Our target is an ASCH domain-containing protein from Chloroflexus. The site we care about is a strand, with a helix on one side and a loop on the other, and our binder is a nanobody of 125 residues.

Here is the target sequence: MQLSPQLWQQIIAATQSQPTWHERLSRWYHTQSNPTIHLVILREPYLSRILSGQKRIESRFAHDRRPPFGRVAVGDILLLKGAGGPLAGLALATEVISRPLSAGEIHEIRRAYEHDLAIADPDFWSAHATARYVTLVWIDDVWPLPPLPLPRRDRRGWVIVQR

And here is the starting nanobody: EVQLVESGGGLVQPGGSLRLSCAASGFTVSGKSLAWFRQAPGKEREGVSGILVLLGDIYYADSVKGRFTISSDNAKNTVYLQMNSLRPEDTAVYYCARILSWNGDSIDEGGAAYWGKGTLVTVSS

Here is the predicted structure of the unmutated complex.
């Protein structure tokens, strides 16, 4: 997926009050050697919980190897977008685990990470009980953005962004 | 403050054994990936073995497979490297590091952080 140059200028300009993010995005935009940028589609309350720092890990469970599985590296940039809503924040991936799941291993993931996943849905773990793959992305350096319209449909929950 | 402290290095004869320890503080090793690296004089640092402590995924470099065993003790917040059948070419400073991006494949420095100071292992021929 590519975003327009005008949208990139809006995102970068929105970071002027945070020099670290401003330099990070400006450098990325103007260089060839850079982290991958991901568009991460989130429903409430998870978007708000990431923006507040309550949700420190984003998880994606699947029956196949769809993104983000095997596609996220430390230092990658996350564009946080509300499902059916605007771009609302930036974050960094600071740790990543991607691996297949055997039967029963989801219980170990729950035991270790449930607090930082900040799960709100009582059926979350049963809904993913037969998942074959997991990606866990630790999220840090969260910076809220003013709402920026992103002219696309949310057909996928995780999209890799091209310059 | 995140710290990793290696211990257990020393002088050993070829064919001997040593057990290295990596004691972690500032984080809980359960649910984390940790690895051992080594650097011999004049060589690049290379990955030796790695573990995802919660799920039990384990990596060994081909040069140590069958001789070295990585393990953990969550109660002691410690990861171990048991080194058996040691050879002169195993002589190196051994480092423990936290792995921040790992999918069960080989371990390289690019994904490693919070390096310990290292512990010297000398295998004299």
């Amino acid at each position: 997926m590519q975003l327009s140059p005008q949208l990139w200028q809006q995102i970068i300009a929105a970071t002027q009050s945070q020099p670290t993010w401003h330099e990070r995005l400006s450098r990325w935009y103007h260089t060839q050697s850079n982290p991958t940028i991901h568009l991460v589609i989130l429903r409430e309350p998870y978007l708000s919980r990431i923006l507040s720092g309550q949700k420190r890990i984003e998880s994606r469970f699947a029956h196949d190897r769809r993104p983000p599985f095997g596609r996220v590296a430390v230092g990658d940039i996350l564009l946080l977008k509300g499902a059916g809503g605007p771009l609302a924040g930036l974050a960094l991936a600071t740790e990543v685990i991607s691996r297949p799941l055997s039967a029963g291993e989801i219980h170990e993931i729950r035991r270790a990470y449930e607090h930082d996943l900040a799960i709100a849905d009582p059926d979350f773990w049963s809904a993913h009980a037969t998942a074959r793959y997991v990606t866990l992305v630790w999220i840090d350096d969260v910076w809220p953005l003013p709402p920026l319209p992103l002219p696309r449909r949310d057909r996928r929950g995780w999209v890799i962004v091209q310059r | 403050e995140v710290q990793l402290v290696e211990s257990g290095g020393g002088l050993v004869q070829p064919g001997g054994s040593l057990r290295l320890s990596c004691a972690a503080s500032g984080f809980t090793v359960s649910g984390k990936s940790l690895a051992w690296f080594r650097q011999a004089p004049g060589k690049e640092r290379e990955g030796v073995s790695g573990i995802l402590v919660l799920l039990g995924d384990i990596y060994y470099a081909d040069s140590v497979k069958g001789r070295f065993t990585i393990s953990s003790d969550n109660a002691k917040n410690t990861v171990y490297l048991q080194m058996n059948s040691l050879r002169p070419e195993d002589t190196a400073v051994y480092y423990c590091a936290r792995i921040l991006s790992w999918n069960g494949d080989s371990i390289d420095e690019g994904g490693a952080a919070y390096w310990g100071k290292g512990t010297l292992v000398t295998v004299s021929s």

We number each chain sequentially, without an antibody scheme. The structures and binding effects that follow all come from prediction, not measurement.

The target's strand runs from T94 to R99, its helix presents E105, E108, A112 and Y113, and its loop carries V72 and V74. At the outset, the nanobody's CDR1 meets the helix, CDR3 meets the strand, and CDR2 spans both. This design is our first running best.

## Candidate 1: positions 52 and 55

We begin with L52K and L55Y in CDR2. L52 rests on the target's I97, and L55 on its R99 and E108. Introducing the pair is predicted to lower binding sharply. No reliable pose emerges, so we keep the starting design. A charged lysine may be a poor partner for a nonpolar isoleucine, though either replacement could be responsible.

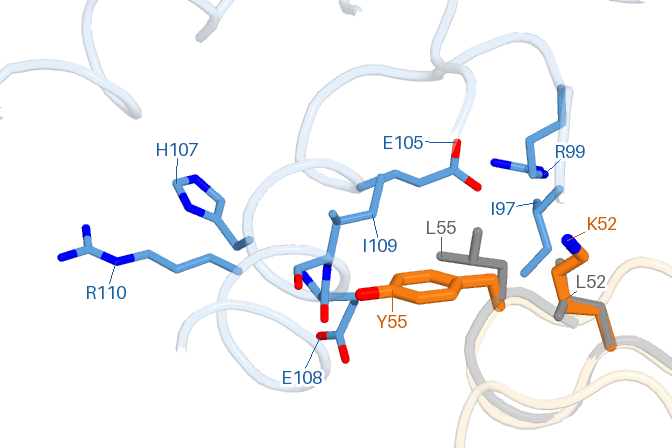
L52K and L55Y on the earlier pose near target I97, R99 and E108, with old side chains gray, new ones orange and target residues blue. These views use one predicted model apiece and draw its polar contacts as dashes; only those that persist from model to model count as bonds in the text.

## Candidate 2: positions 32 and 52

Next come K32P and L52A. K32 only grazes the target's E95, while L52 covers its I97. The computed verdict is strongly unfavorable, and the nanobody cannot be placed with confidence. Alanine may be too short to cover I97, and proline may distort CDR1.

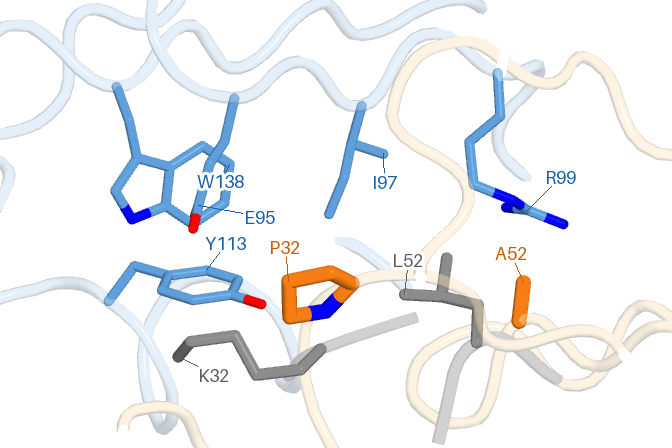
K32P and L52A with target E95, I97 and Y113.

## Candidate 3: positions 32 and 100

Now take K32Y and L100R. K32 brushes the target's E95, while L100 lies against it and shares a backbone hydrogen bond with target V96. According to the prediction, this binder is far worse at holding the target. There is no dependable pose to inspect, but two larger side chains might crowd E95.

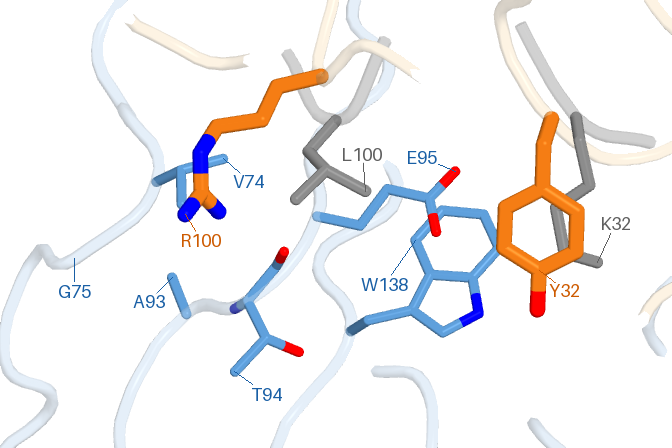
K32Y and L100R on the earlier pose, near target V74, T94 and E95.

## Candidate 4: positions 54 and 55

L54D and L55D replace the leucines that touch the target's A112, and its R99 and E108, respectively. With both in place, we expect much weaker binding, and no convincing complex appears. Aspartates give up nonpolar surface and bring negative charge near E108, which plausibly repels them.

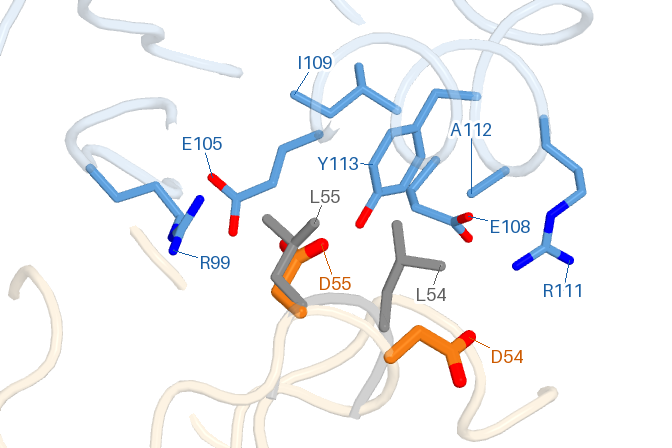
L54D and L55D on the earlier pose, near target R99, E108 and A112.

## Candidate 5: positions 54 and 101

What about L54F with S101W? L54 sits on the target's A112, and S101 just reaches its V72, V74 and V96. Introducing these aromatics greatly lowers predicted binding and leaves the pose uncertain. One ring or both may be too bulky for the space.

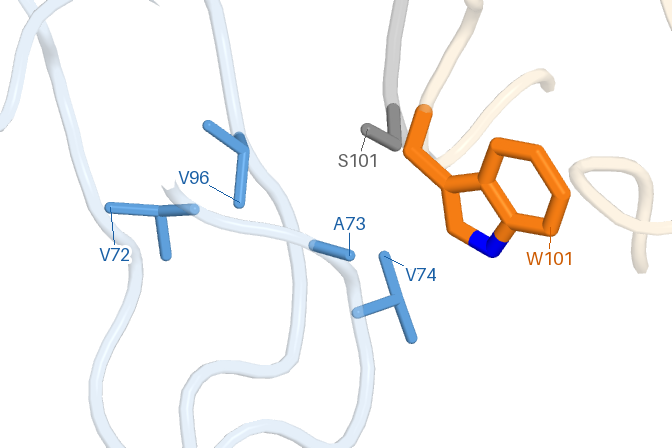
S101W on the earlier pose, near target V72, V74 and V96.

## Candidate 6: positions 52 and 55

L52N and L55M return us to the leucines over the target's I97, R99 and E108. Here the modelled verdict is heavily unfavorable, with no trustworthy pose. Methionine is a fairly mild substitute, so we might suspect the polar asparagine beside I97, but we cannot separate the two.

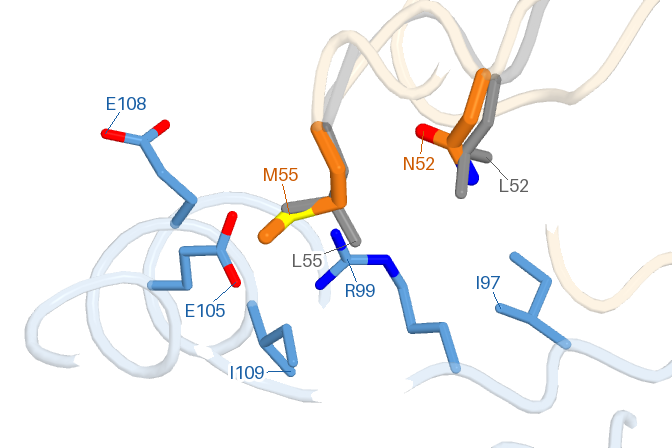
L52N and L55M with target I97, R99 and E108.

## Candidate 7: positions 100 and 101

In CDR3 we have L100K and S101Y. L100 leans on the target's E95 and pairs with the backbone of its V96, which S101 hardly touches. The prediction says this binder holds the target better, and it becomes the running best.

K100 keeps both contacts, and Y101 now lies against V96. The binder's neighboring W102 also gains contact with target I97 and a backbone hydrogen bond to target S98. Tyrosine probably fills space that serine leaves empty. Lysine may suit the acidic E95, although no salt bridge appears between them.

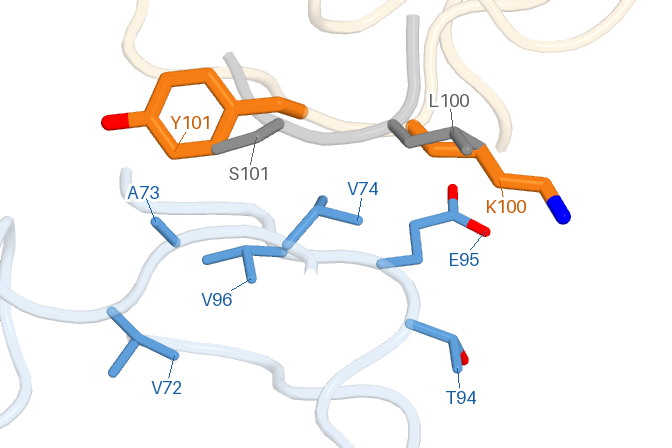
L100K and S101Y with target V74, E95 and V96.

## Candidate 8: positions 31 and 52

On that background come G31K and L52D. G31 makes a backbone hydrogen bond to the target's Y113, and L52 covers its I97. With these in place, the binder is expected to bind far worse, and it finds no credible pose. Burying an aspartate against isoleucine would be costly, and the long lysine may add to the trouble.

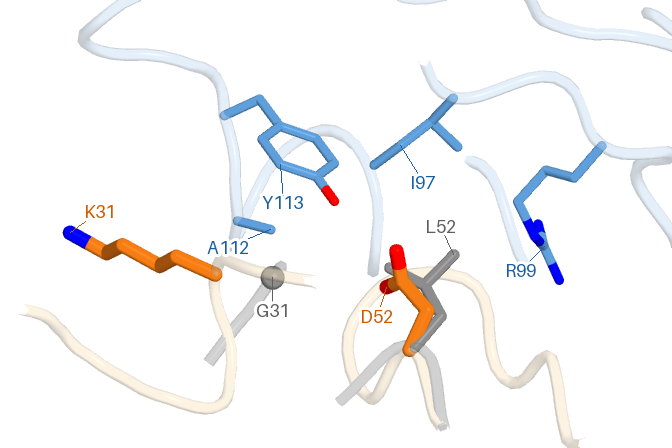
G31K and L52D on the earlier pose, near target I97 and Y113.

## Candidate 9: positions 31 and 105

Now consider G31T and D105L. G31 has its backbone bond to target Y113, while D105 has no lasting contact with the target. Introducing them raises predicted binding, so both carry forward.

T31 keeps the bond and also rests against Y113, while L105 stays off the interface. The binder's K32 gains a salt bridge to target E95, and its L54 reaches target E108 and Y113. In exchange, its L55 lets go of target I109 and Y113, and its W102 of target I97. A compact side chain against the tyrosine plausibly helps, though the credit belongs to the pair.

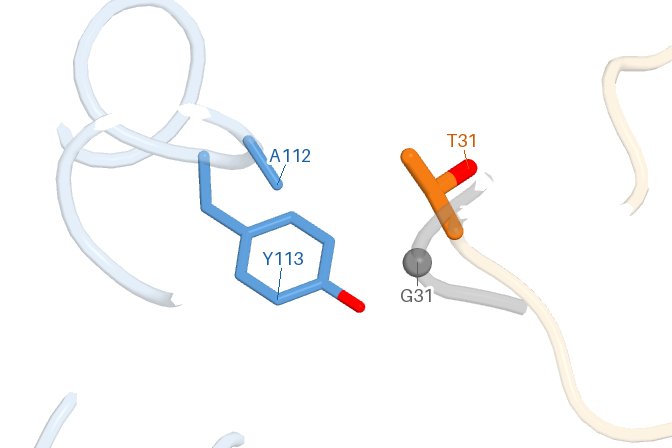
G31T with target A112 and Y113.

## Candidate 10: positions 31 and 101

T31W and Y101H change the residues lying on the target's Y113 and V96. For this pair, the computed verdict is strongly unfavorable.

W31 keeps the backbone bond, but its side chain lies on target R111 and A112 instead of Y113. H101 touches target A73 and V96 and hydrogen bonds to the backbone of target V72. These contacts don't readily explain so large a drop, though losing the packing on Y113 may contribute.

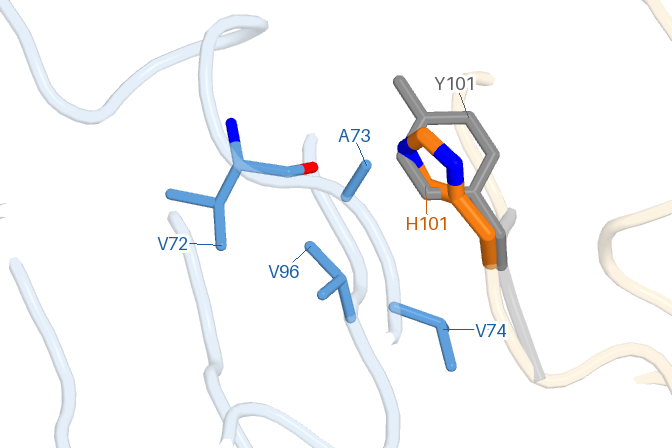
Y101H with target V72, A73 and V96.

## Candidate 11: positions 99 and 111

Next are I99V and G111N. The binder's I99 only skims target E95, and its G111 has no steady partner on the target. According to the prediction, this nanobody is far better at holding on, and it is our new running best.

V99 still skims E95, and N111 just brushes target V74. The contacts don't account for the gain. An effect on the shape of CDR3 is possible, but that is a guess.

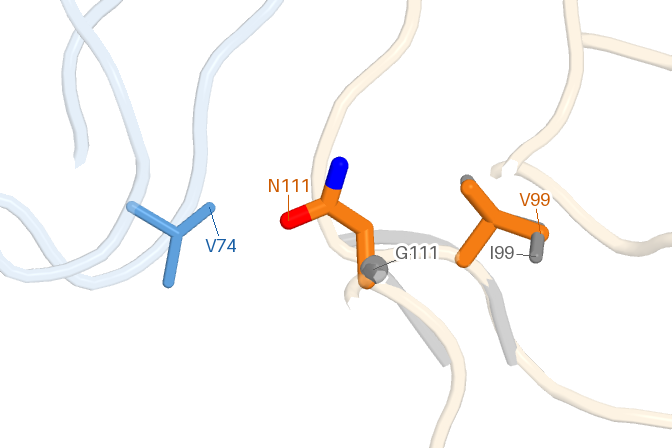
I99V and G111N with target V74.

## Candidate 12: positions 55 and 101

Here we have L55Y and Y101L. By now L55 nestles against the target's R99, E105 and E108, and Y101 against its V96. With both replaced, we expect much poorer binding.

Y55 keeps those partners, adds target I109, and hydrogen bonds to the backbone of E105 and I109. L101 still touches V96, but the binder's D57 no longer lies against R99. Perhaps the larger ring disturbs CDR2, or the ring at 101 is missed. Notice that extra contacts need not mean a better design.

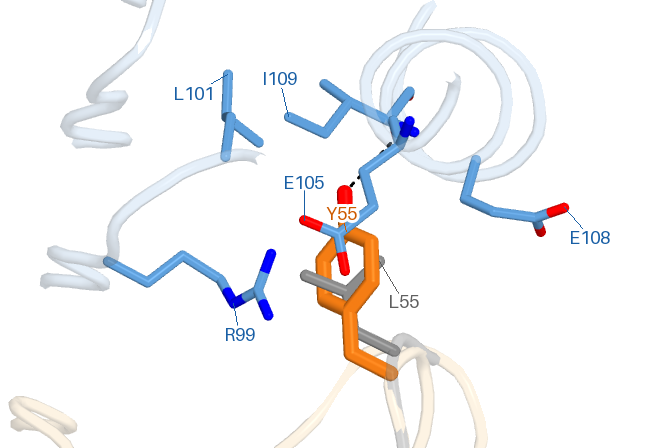
L55Y with target R99, E105, E108 and I109.

## Candidate 13: positions 57 and 100

Take D57Q and K100Q. D57 lies against the target's R99 and forms a salt bridge with it, while K100 touches target V74 and E95 and bonds to the V96 backbone. Introducing the glutamines is predicted to cut binding steeply, with no reliable pose. Each removes a charge that complements its target neighbor, which is a likely cause.

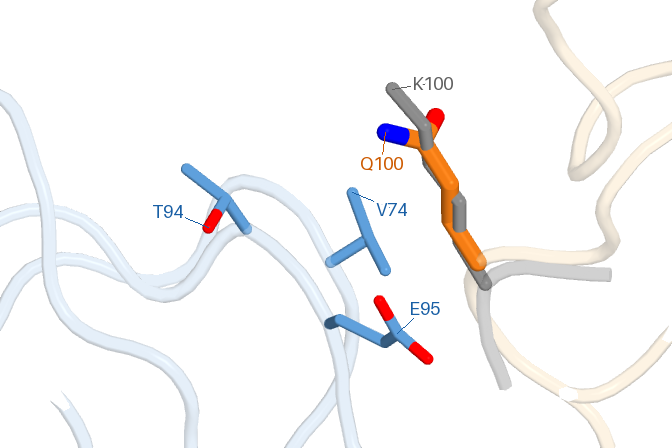
K100Q with target V74, T94 and E95.

## Candidate 14: positions 31 and 55

Now come T31Y and L55V. T31 engages the target's Y113, and L55 its R99, E105 and E108. The predicted verdict is very unfavorable, and the placement is unresolved. Tyrosine may be too large at 31, and valine too short at 55.

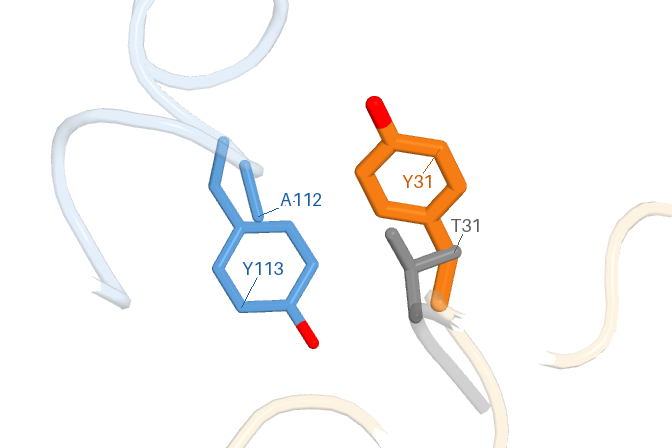
T31Y on the earlier pose, near target A112 and Y113.

## Candidate 15: positions 31 and 56

What about T31D and G56S? T31 both touches and hydrogen bonds to target Y113, whereas G56 makes no consistent contact. The prediction has this binder holding the target better, so both replacements join the running best.

D31 keeps both interactions, S56 stays clear of the target, and the binder's K32 loses its salt bridge to target E95. Nothing here clearly explains the gain, but it fits a preference for compact side chains at 31.

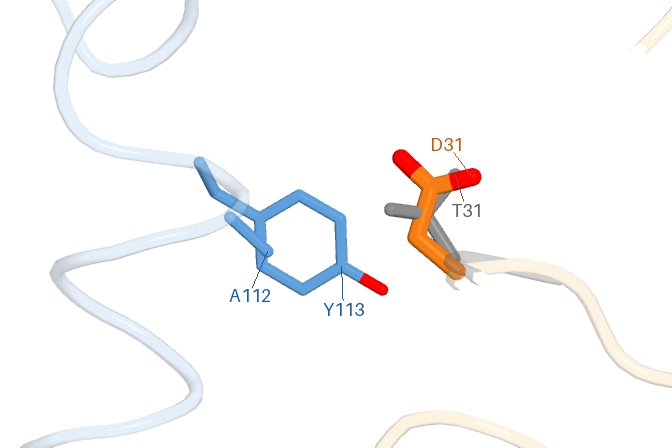
T31D with target A112 and Y113.

## Candidate 16: positions 55 and 99

Consider L55Y with V99N. L55 sits against the target's R99, E105 and E108, and the binder's V99 grazes target E95. With these in place, binding is expected to be far weaker, and no dependable pose results. Tyrosine at 55 has now fared badly with three different partners, which casts suspicion on it without clearing the asparagine.

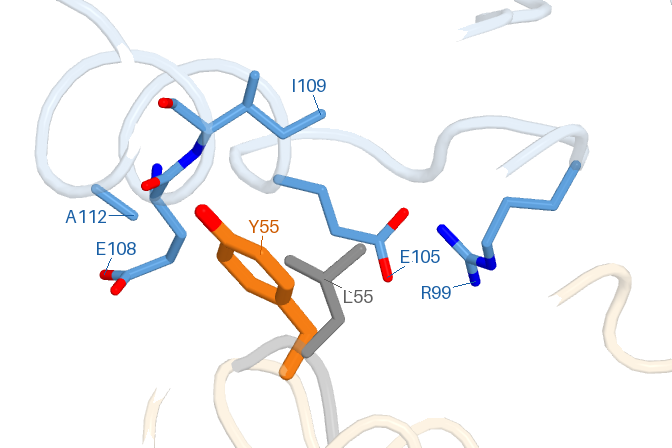
L55Y on the earlier pose, near target R99, E105 and E108.

## What the target asks of a binder

The overall best is candidate 15, which is predicted to bind far better than the start and has a confidently modelled interface. It carries G31D, G56S, I99V, L100K, S101Y, D105L and G111N.

Here is its sequence: EVQLVESGGGLVQPGGSLRLSCAASGFTVSDKSLAWFRQAPGKEREGVSGILVLLSDIYYADSVKGRFTISSDNAKNTVYLQMNSLRPEDTAVYYCARVKYWNGLSIDEGNAAYWGKGTLVTVSS

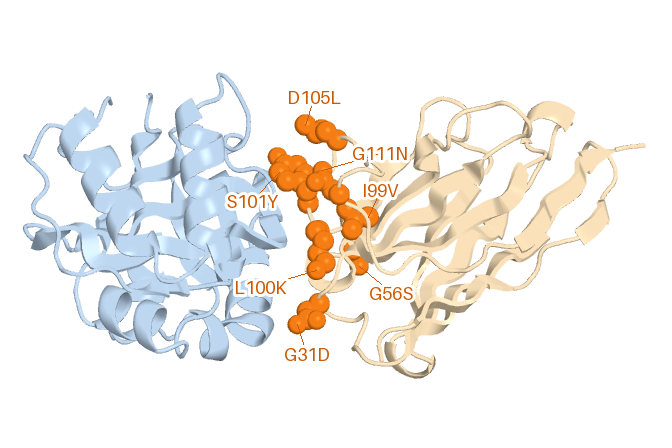
The whole final complex, with the target pale blue, the binder pale orange and side chains that differ from the start as orange spheres.

Because the replacements come in pairs, our lessons about single positions are inferences. Along the target's strand, the predictions favor backbone pairing, from binder K100 and W102 to target V96, and from W102 to target S98. They favor the binder's positive R98 and K100 beside target E95, and its Y101 over V96.

In CDR2 they favor keeping the leucines: L52 on target I97, L54 on target E108, A112 and Y113, and L55 on target R99, E105 and E108. An acidic D57 complements that same arginine. In CDR1 they favor a compact threonine or aspartate at 31, against Y113. The binder's V99 and N111 are worth keeping together, although they scarcely touch the target.

What the predictions discourage is a long or bulky side chain at 31, removing the charges at 57 and 100 together, and trading the CDR2 leucines for anything charged, polar, smaller or aromatic.